Target, a PilZ domain-containing protein: MVDSPDGAQRRRHFRLPYPTSDQPVLEAGDVQHRVIEIAEGGIRVILKPSTQLQLDEEISGVIQFRGEHAENVSGHVLRIDIQHVVVQLDKGISQQRVMQEQAYLRKKYPNFLRNPRT

Starting binder, a nanobody: QVQLQESGGGTVQPGGSLKLSCSAAPEISFSLVLMGWFRQAPGQEREFVAGIFLKIGRTYYADSVKGRFTISRDNAMNAVYLQMNSVKAEDTAVYYCAATTDEFPMLRPDYFDYWGQGTQVTVSS

Computed backbone of the complex, before any changes:
């Protein structure tokens, strides 16, 4: 979505998707959730079939980013789609962390973030 | 046009109570994720007061109003109310209803798509 050199649109509401090959993991107790999208205020995760989450359920755990970068997160289930869950975070992932992840993905997957329509 | 309509502002004595209401126009109400209230005193930035995630009913409050203010929603999820109890002089401000369809909202003004016109609350002794 964002590809303009003049910084045109939606920068404040930036959501960072991950390619399937490089998704971080949210470790919540004994359950691991693959994180497919992050933003300051929330994350989208894939649910394993054996784990049932309900609306407004509290989720807390650790997201393991590349290297040894881990962040403690907590929040609640805001929405449940067919195979995805949107979690509203009580404290957001820092903007710095989101931008560092974006820089990493742009370097490793140079075309992934440049094609928002596909 | 007017997509959020506030009411209930006015003058109240310190320690008193006041209830604000805000309703969303039908054309936006079905897509709203979060509704709430911000306030702005003269010379200050607009600050978050209270919010409610409409589908799940979870509420959030600024530290300055916790225990004194209560946000609630109607059953149709197209209106919210702010019960202001034990009001203080520092609660004097223009109160704005705000709402968003953002999937990952933060409790900051730039995440809110819809705003009411504002209603004045004055706490005077």
């Amino acid at each position: 979505m964002v590809d303009s050199p003049d910084g045109a649109q939606r920068r404040r509401h930036f959501r960072l998707p991950y390619p399937t090959s490089d998704q971080p993991v949210l470790e919540a107790g004994d359950v691991q959730h693959r994180v497919i999208e992050i933003a300051e205020g929330g994350i989208r995760v894939i649910l394993k079939p054996s784990t049932q989450l309900q609306l407004d359920e509290e989720i807390s755990g650790v997201i393991q980013f590349r290297g040894e970068h881990a962040e403690n997160v907590s929040g609640h289930v805001l929405r449940i789609d067919i195979q995805h869950v949107v979690v509203q975070l009580d404290k957001g992932i820092s903007q710095q962390r989101v931008m560092q992840e974006q820089a990493y993905l742009r370097k490793k997957y140079p075309n992934f973030l440049r094609n928002p329509r596909t | 046009q007017v997509q959020l309509q506030e009411s209930g502002g006015g003058t109240v004595q310190p320690g008193g109570s006041l209830k604000l209401s805000c309703s969303a126009a039908p054309e936006i109400s079905f897509s709203l994720v979060l509704m709430g209230w911000f306030r702005q005193a003269p010379g200050q930035e607009r600050e978050f007061v209270a919010g409610i995630f409409l589908k799940i009913g979870r509420t959030y409050y600024a530290d300055s109003v916790k225990g004194r203010f209560t946000i609630s929603r109607d059953n149709a999820m197209n209106a919210v109310y702010l019960q202001m109890n034990s009001v203080k002089a520092e609660d004097t401000a223009v109160y704005y209803c705000a709402a968003t369809t953002d999937e990952f909202p933060m409790l900051r003004p730039d995440y809110f798509d819809y705003w009411g016109q504002g209603t004045q609350v004055t706490v005077s002794s």

The site lies mostly on the target's strands, where hydrophobic Ala39, Ile43, Leu78 and Val86 sit among Glu40, Asp56, His76, Arg79 and Gln88, while His13 and Arg15 contribute from a loop. Numbering is sequential along each chain, not an antibody scheme. All structures and outcomes are computed, and none has been confirmed by experiment.

## Step 1

Binder Arg58 in CDR2 salt-bridges target Asp56 and hydrogen-bonds to His76, while binder Asp110 in CDR3 makes a backbone hydrogen bond to target His13. What follows from Arg58→Phe with Asp110→Ser?

Prediction: Binding is predicted to weaken greatly, and the start remains the running best. The variant cannot be placed reliably, plausibly because phenylalanine lacks arginine's charge and hydrogen bonds.

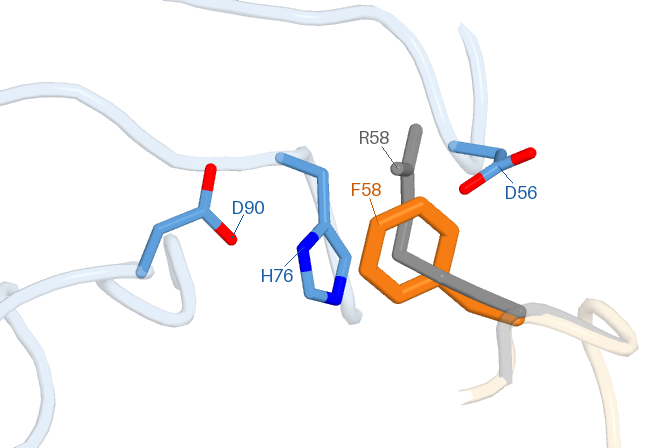
Arg58→Phe overlaid on the earlier pose, with the old side chain gray, the new one orange, and target Asp56, His76 and Asp90 blue. Throughout, dashed lines are the polar contacts of just the one model drawn; the discussion ignores those that don't recur across predictions.

## Step 2

Binder Phe53 in CDR2 rests against target Leu78 and Gln88, and binder Pro105 in CDR3 also meets Gln88. How do Phe53→Tyr and Pro105→Ile fare?

Prediction: The ranking is essentially unchanged, and neither is kept. Tyr53 adds a hydrogen bond to target Gln88, but Ile105 retains only its backbone bond there, so gains and losses may cancel.

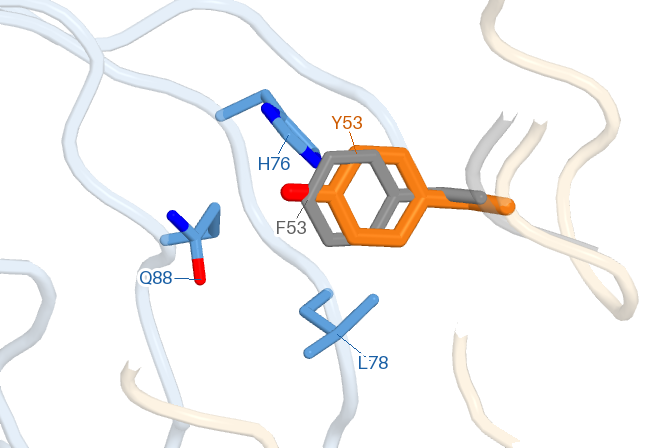
Phe53→Tyr beside target His76, Leu78 and Gln88.

## Step 3

Binder Tyr60 in CDR2 hydrogen-bonds to target His76 and Asp90, as binder Tyr111 in CDR3 does to target Glu40. What about Tyr60→Trp with Tyr111→Trp?

Prediction: The pair ranks far worse and is dropped. Both tryptophans touch the target without those hydrogen bonds. Added bulk or the lost Glu40 bond may be responsible.

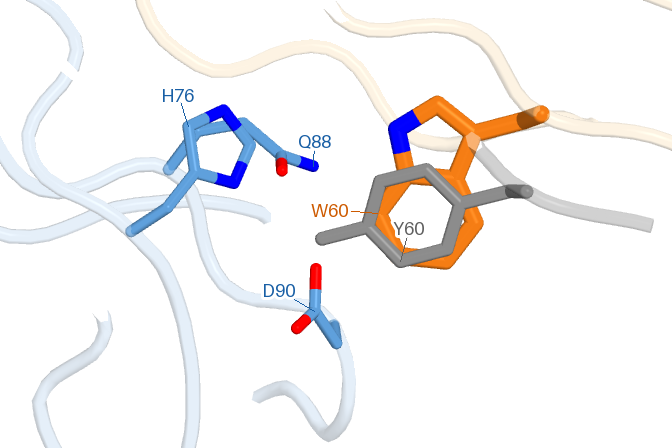
Tyr60→Trp near target His76, Gln88 and Asp90.

## Step 4

Binder Phe53 covers target Leu78, and binder Asp102 in CDR3 grazes target His13. What do Phe53→Leu and Asp102→Glu do?

Prediction: The predicted effect is negative, so both are discarded. Leu53 still reaches Leu78 and Glu102 settles against His13. Binder Tyr60 loses its bond to target Asp90, but the contacts offer no clear cause.

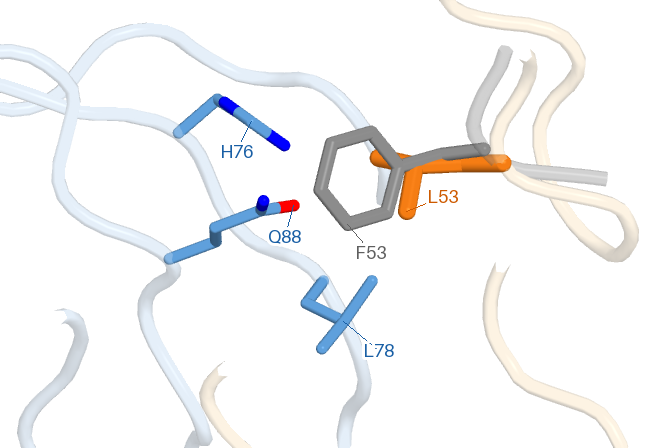
Phe53→Leu with target His76, Leu78 and Gln88.

## Step 5

Binder Pro105 and Asp110 make backbone hydrogen bonds to target Gln88 and His13, respectively. What happens with Pro105→Gly and Asp110→Gly?

Prediction: This design is predicted to bind more tightly and becomes the running best. Gly105 keeps its bond, while Gly110 only brushes the target. Removing the rigid proline may let CDR3 settle more comfortably.

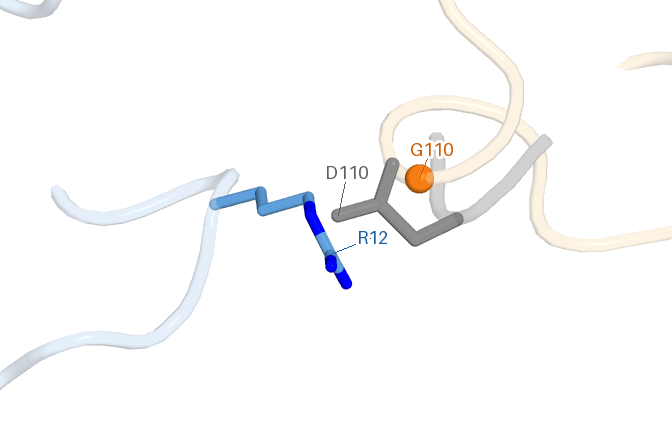
Asp110→Gly near target Arg12.

## Step 6

Binder Gly105 holds target Gln88 through its backbone. What does the reversal Gly105→Pro do alone?

Prediction: It ranks worse, so glycine stays. Proline scarcely reaches Gln88 here, and the bond disappears. This suggests that position 105 contributed to the previous gain.

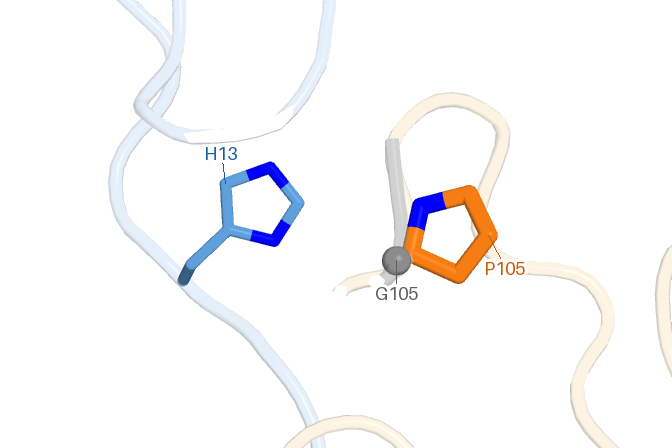
Gly105→Pro shown with target His13.

## Step 7

Binder Arg58 pairs with target Asp56 and Glu58, and binder Arg108 in CDR3 with target Glu40. How do Arg58→Lys and Arg108→Tyr compare?

Prediction: They are predicted to destabilize the complex severely and are dropped. No dependable pose emerges. Lysine may not reproduce arginine's hydrogen bonds, and tyrosine cannot form a salt bridge, so either could be responsible.

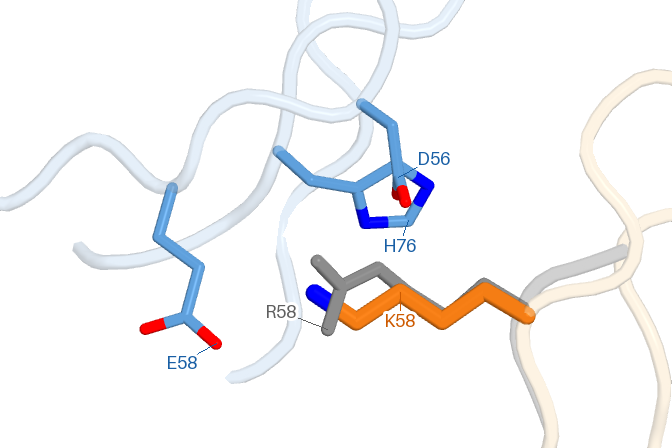
Arg58→Lys overlaid on the earlier pose, with target Asp56, Glu58 and His76.

## Step 8

Binder Ile56 in CDR2 lies against target Leu55, Asp56 and Leu78, while binder Tyr111 bonds to target Glu40. What comes of Ile56→His with Tyr111→Asp?

Prediction: The variant ranks far worse and is set aside. Its placement is uncertain, but a carboxylate near Glu40 could be repelled, and histidine may suit the leucines poorly.

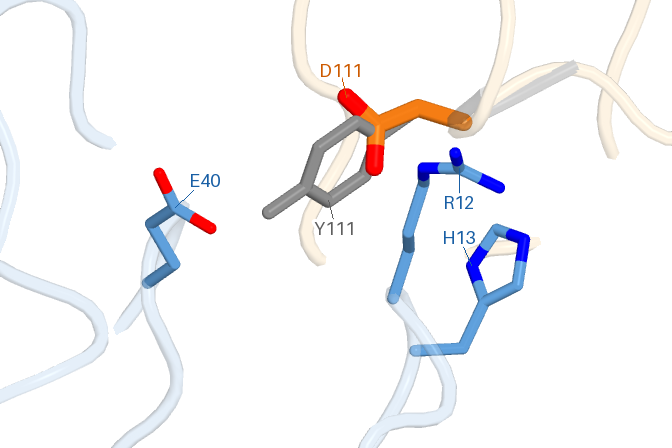
Tyr111→Asp overlaid on the earlier pose, with target Arg12, His13 and Glu40.

## Step 9

Binder Tyr60 bonds to target His76 and Asp90, whereas binder Gly110 hardly meets target Arg12 and His13. What about Tyr60→Asn with Gly110→Asp?

Prediction: The pair is predicted to strengthen binding and joins the running best. Asn60 makes no lasting contact, while Asp110 salt-bridges Arg12 and regains its backbone bond to His13. Tyrosine's contacts appear dispensable, though neither edit can take sole credit.

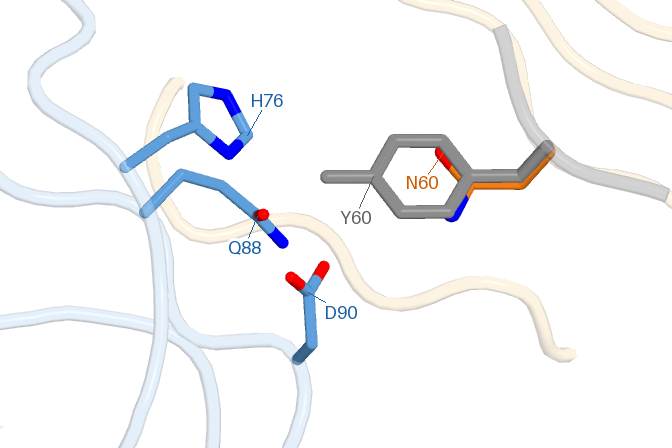
Tyr60→Asn near target His76, Gln88 and Asp90.

## Step 10

Binder Arg108 forms a salt bridge with target Glu40. What does Arg108→Asp do?

Prediction: The predicted effect is strongly negative, so arginine stays. Asp108 finds no stable partner, and the charge reversal probably turns attraction into repulsion.

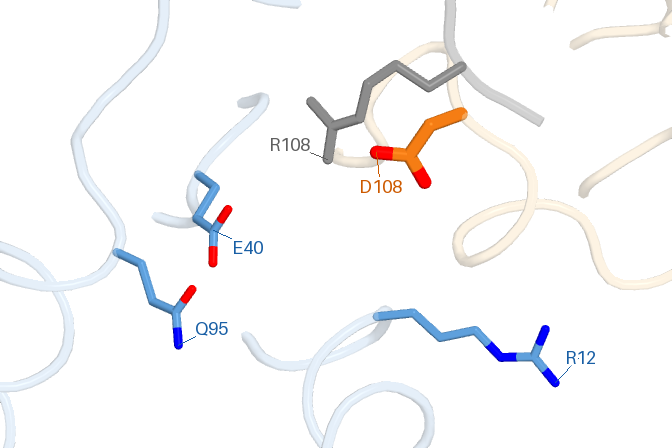
Arg108→Asp with target Arg12, Glu40 and Gln95.

## Step 11

Binder Gly105 offers target Gln88 only a backbone bond. How does Gly105→Leu fare?

Prediction: It ranks better and becomes the running best. Leu105 keeps the bond and nestles against Gln88, probably adding packing without proline's constraint. Isoleucine brought no gain in step 2, but its shape differs and it came with another edit.

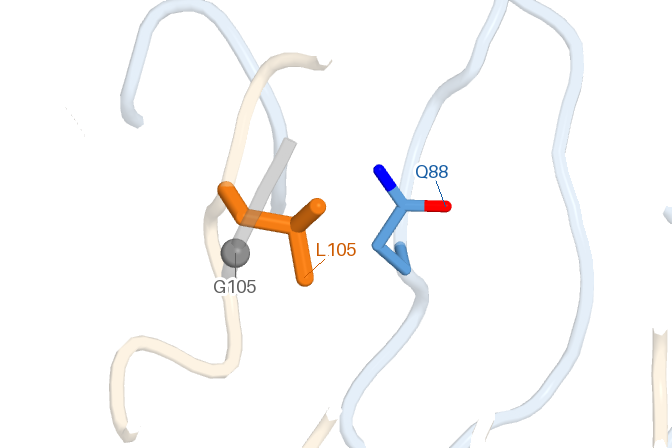
Gly105→Leu beside target Gln88.

## Step 12

Binder Phe53 now touches target His76, Leu78 and Gln88. What does Phe53→Leu do alone?

Prediction: The design is predicted to bind more weakly, so phenylalanine remains. Leu53 loses touch with Gln88. Since tyrosine appeared tolerated, an aromatic ring likely spans this patch better.

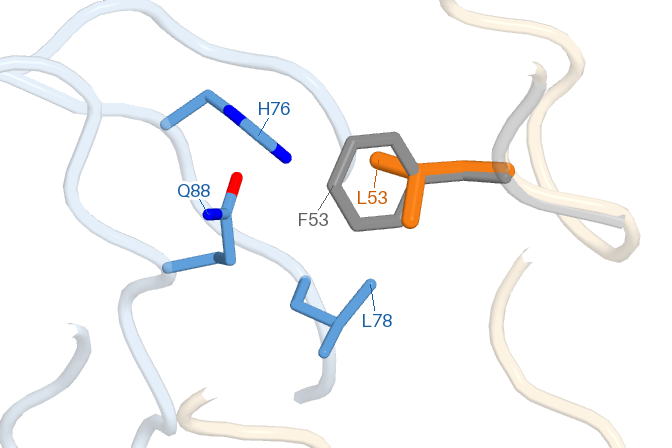
Phe53→Leu beside target His76, Leu78 and Gln88.

## Step 13

Binder Phe104 in CDR3 sits among target Arg15, Glu37, Ala39, Gly42, Ile43 and Val86, and binder Asp110 bonds to target His13. What follows from Phe104→Val with Asp110→Asn?

Prediction: The pair ranks far worse and is discarded. Val104 reaches only target Arg15, Gly41 and Gly42, while Asn110 makes a backbone bond to target Arg12. An underfilled pocket is the likelier cause, though it is not tested separately.

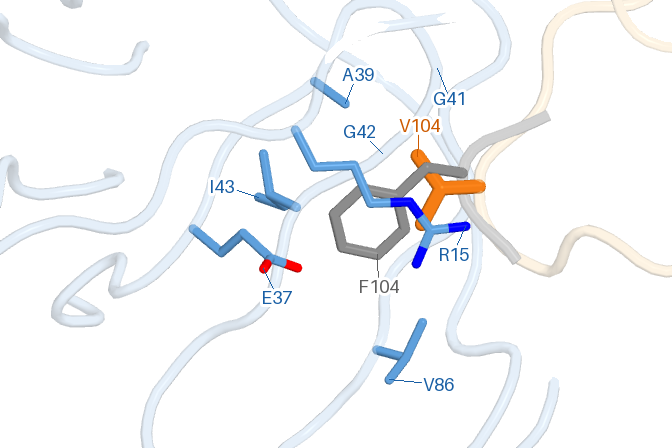
Phe104→Val among target Arg15, Glu37, Ala39, Ile43 and Val86.

## Step 14

Binder Asp110 leans on target His13 and hydrogen-bonds to it. What about Asp110→Thr?

Prediction: The predicted effect is roughly neutral, and aspartate stays. Thr110 makes a backbone bond to His13, suggesting that the charge is not essential.

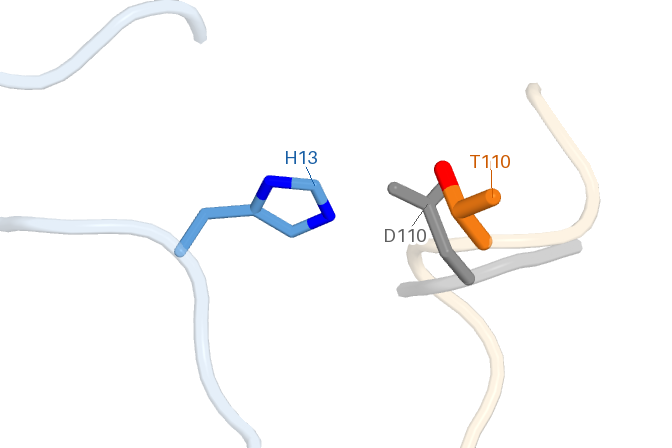
Asp110→Thr beside target His13.

## Step 15

Binder Asp102 now salt-bridges target Arg15, while binder Tyr111 touches target His13 and bonds to Glu40. How do Asp102→Tyr and Tyr111→His fare?

Prediction: They are predicted to weaken binding greatly, and neither is kept. Tyr102 lies against His13, and His111 turns to target Arg12. Losing the links to Arg15, Glu40 or both may explain the drop.

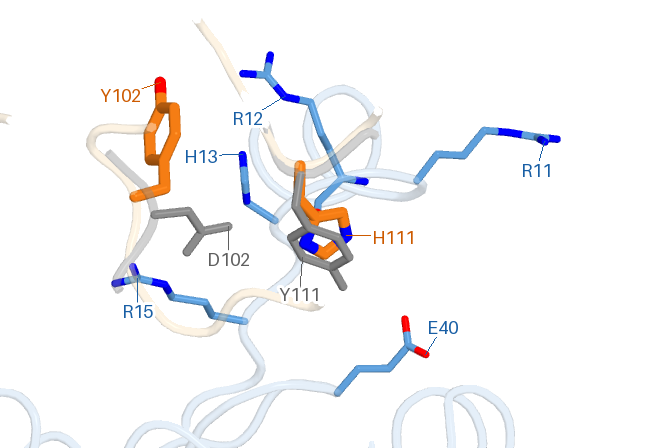
Tyr111→His and Asp102→Tyr with target Arg12, His13, Arg15 and Glu40.

## Step 16

Binder Ile56 rests on target Leu55 and Asp56. What does Ile56→Ser do?

Prediction: It ranks worse, so isoleucine stays. Ser56 merely grazes Asp56 and is probably too small and polar to cover Leu55.

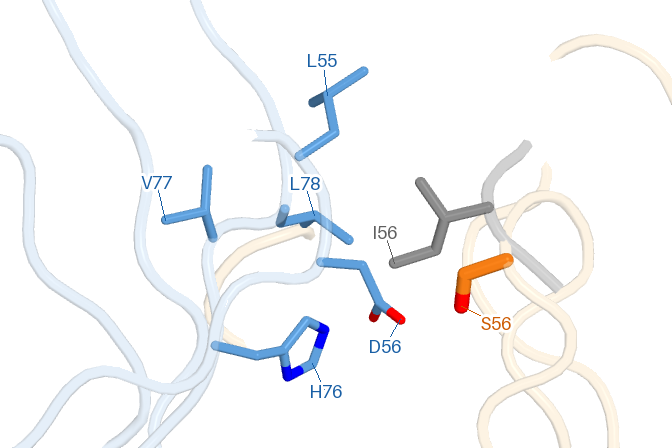
Ile56→Ser near target Leu55, Asp56, His76 and Leu78.

## What the target wants

The overall best carries Tyr60→Asn and Pro105→Leu. It ranks far better than the start, and its interface is modelled with confidence.

Final binder: QVQLQESGGGTVQPGGSLKLSCSAAPEISFSLVLMGWFRQAPGQEREFVAGIFLKIGRTNYADSVKGRFTISRDNAMNAVYLQMNSVKAEDTAVYYCAATTDEFLMLRPDYFDYWGQGTQVTVSS

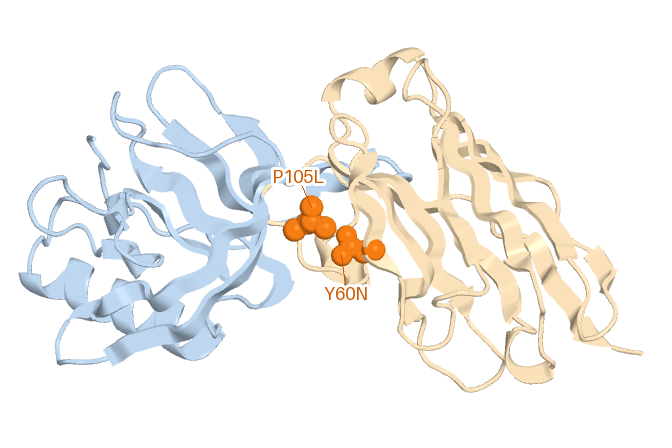
The final complex, with the target pale blue, the binder pale orange, and side chains that differ from the start as orange spheres.

Single edits show that the predictions favor a binder with arginine at 108 facing target Glu40, an aromatic ring at 53 over target Leu78 and Gln88, and a hydrophobic side chain at 56 against target Leu55. At binder position 105 they favor leucine, which combines packing with a backbone bond to target Gln88.

Paired edits suggest, less certainly, keeping binder Arg58 against target Asp56 and Glu58, binder Phe104 in the pocket by target Ile43 and Val86, and binder Tyr111 bonded to target Glu40. Binder position 60 needs no steady contact, and 110 accepts threonine as well as aspartate.

The predictions disfavor a negative charge facing target Glu40, smaller side chains at binder positions 53, 56 and probably 104, and proline at 105.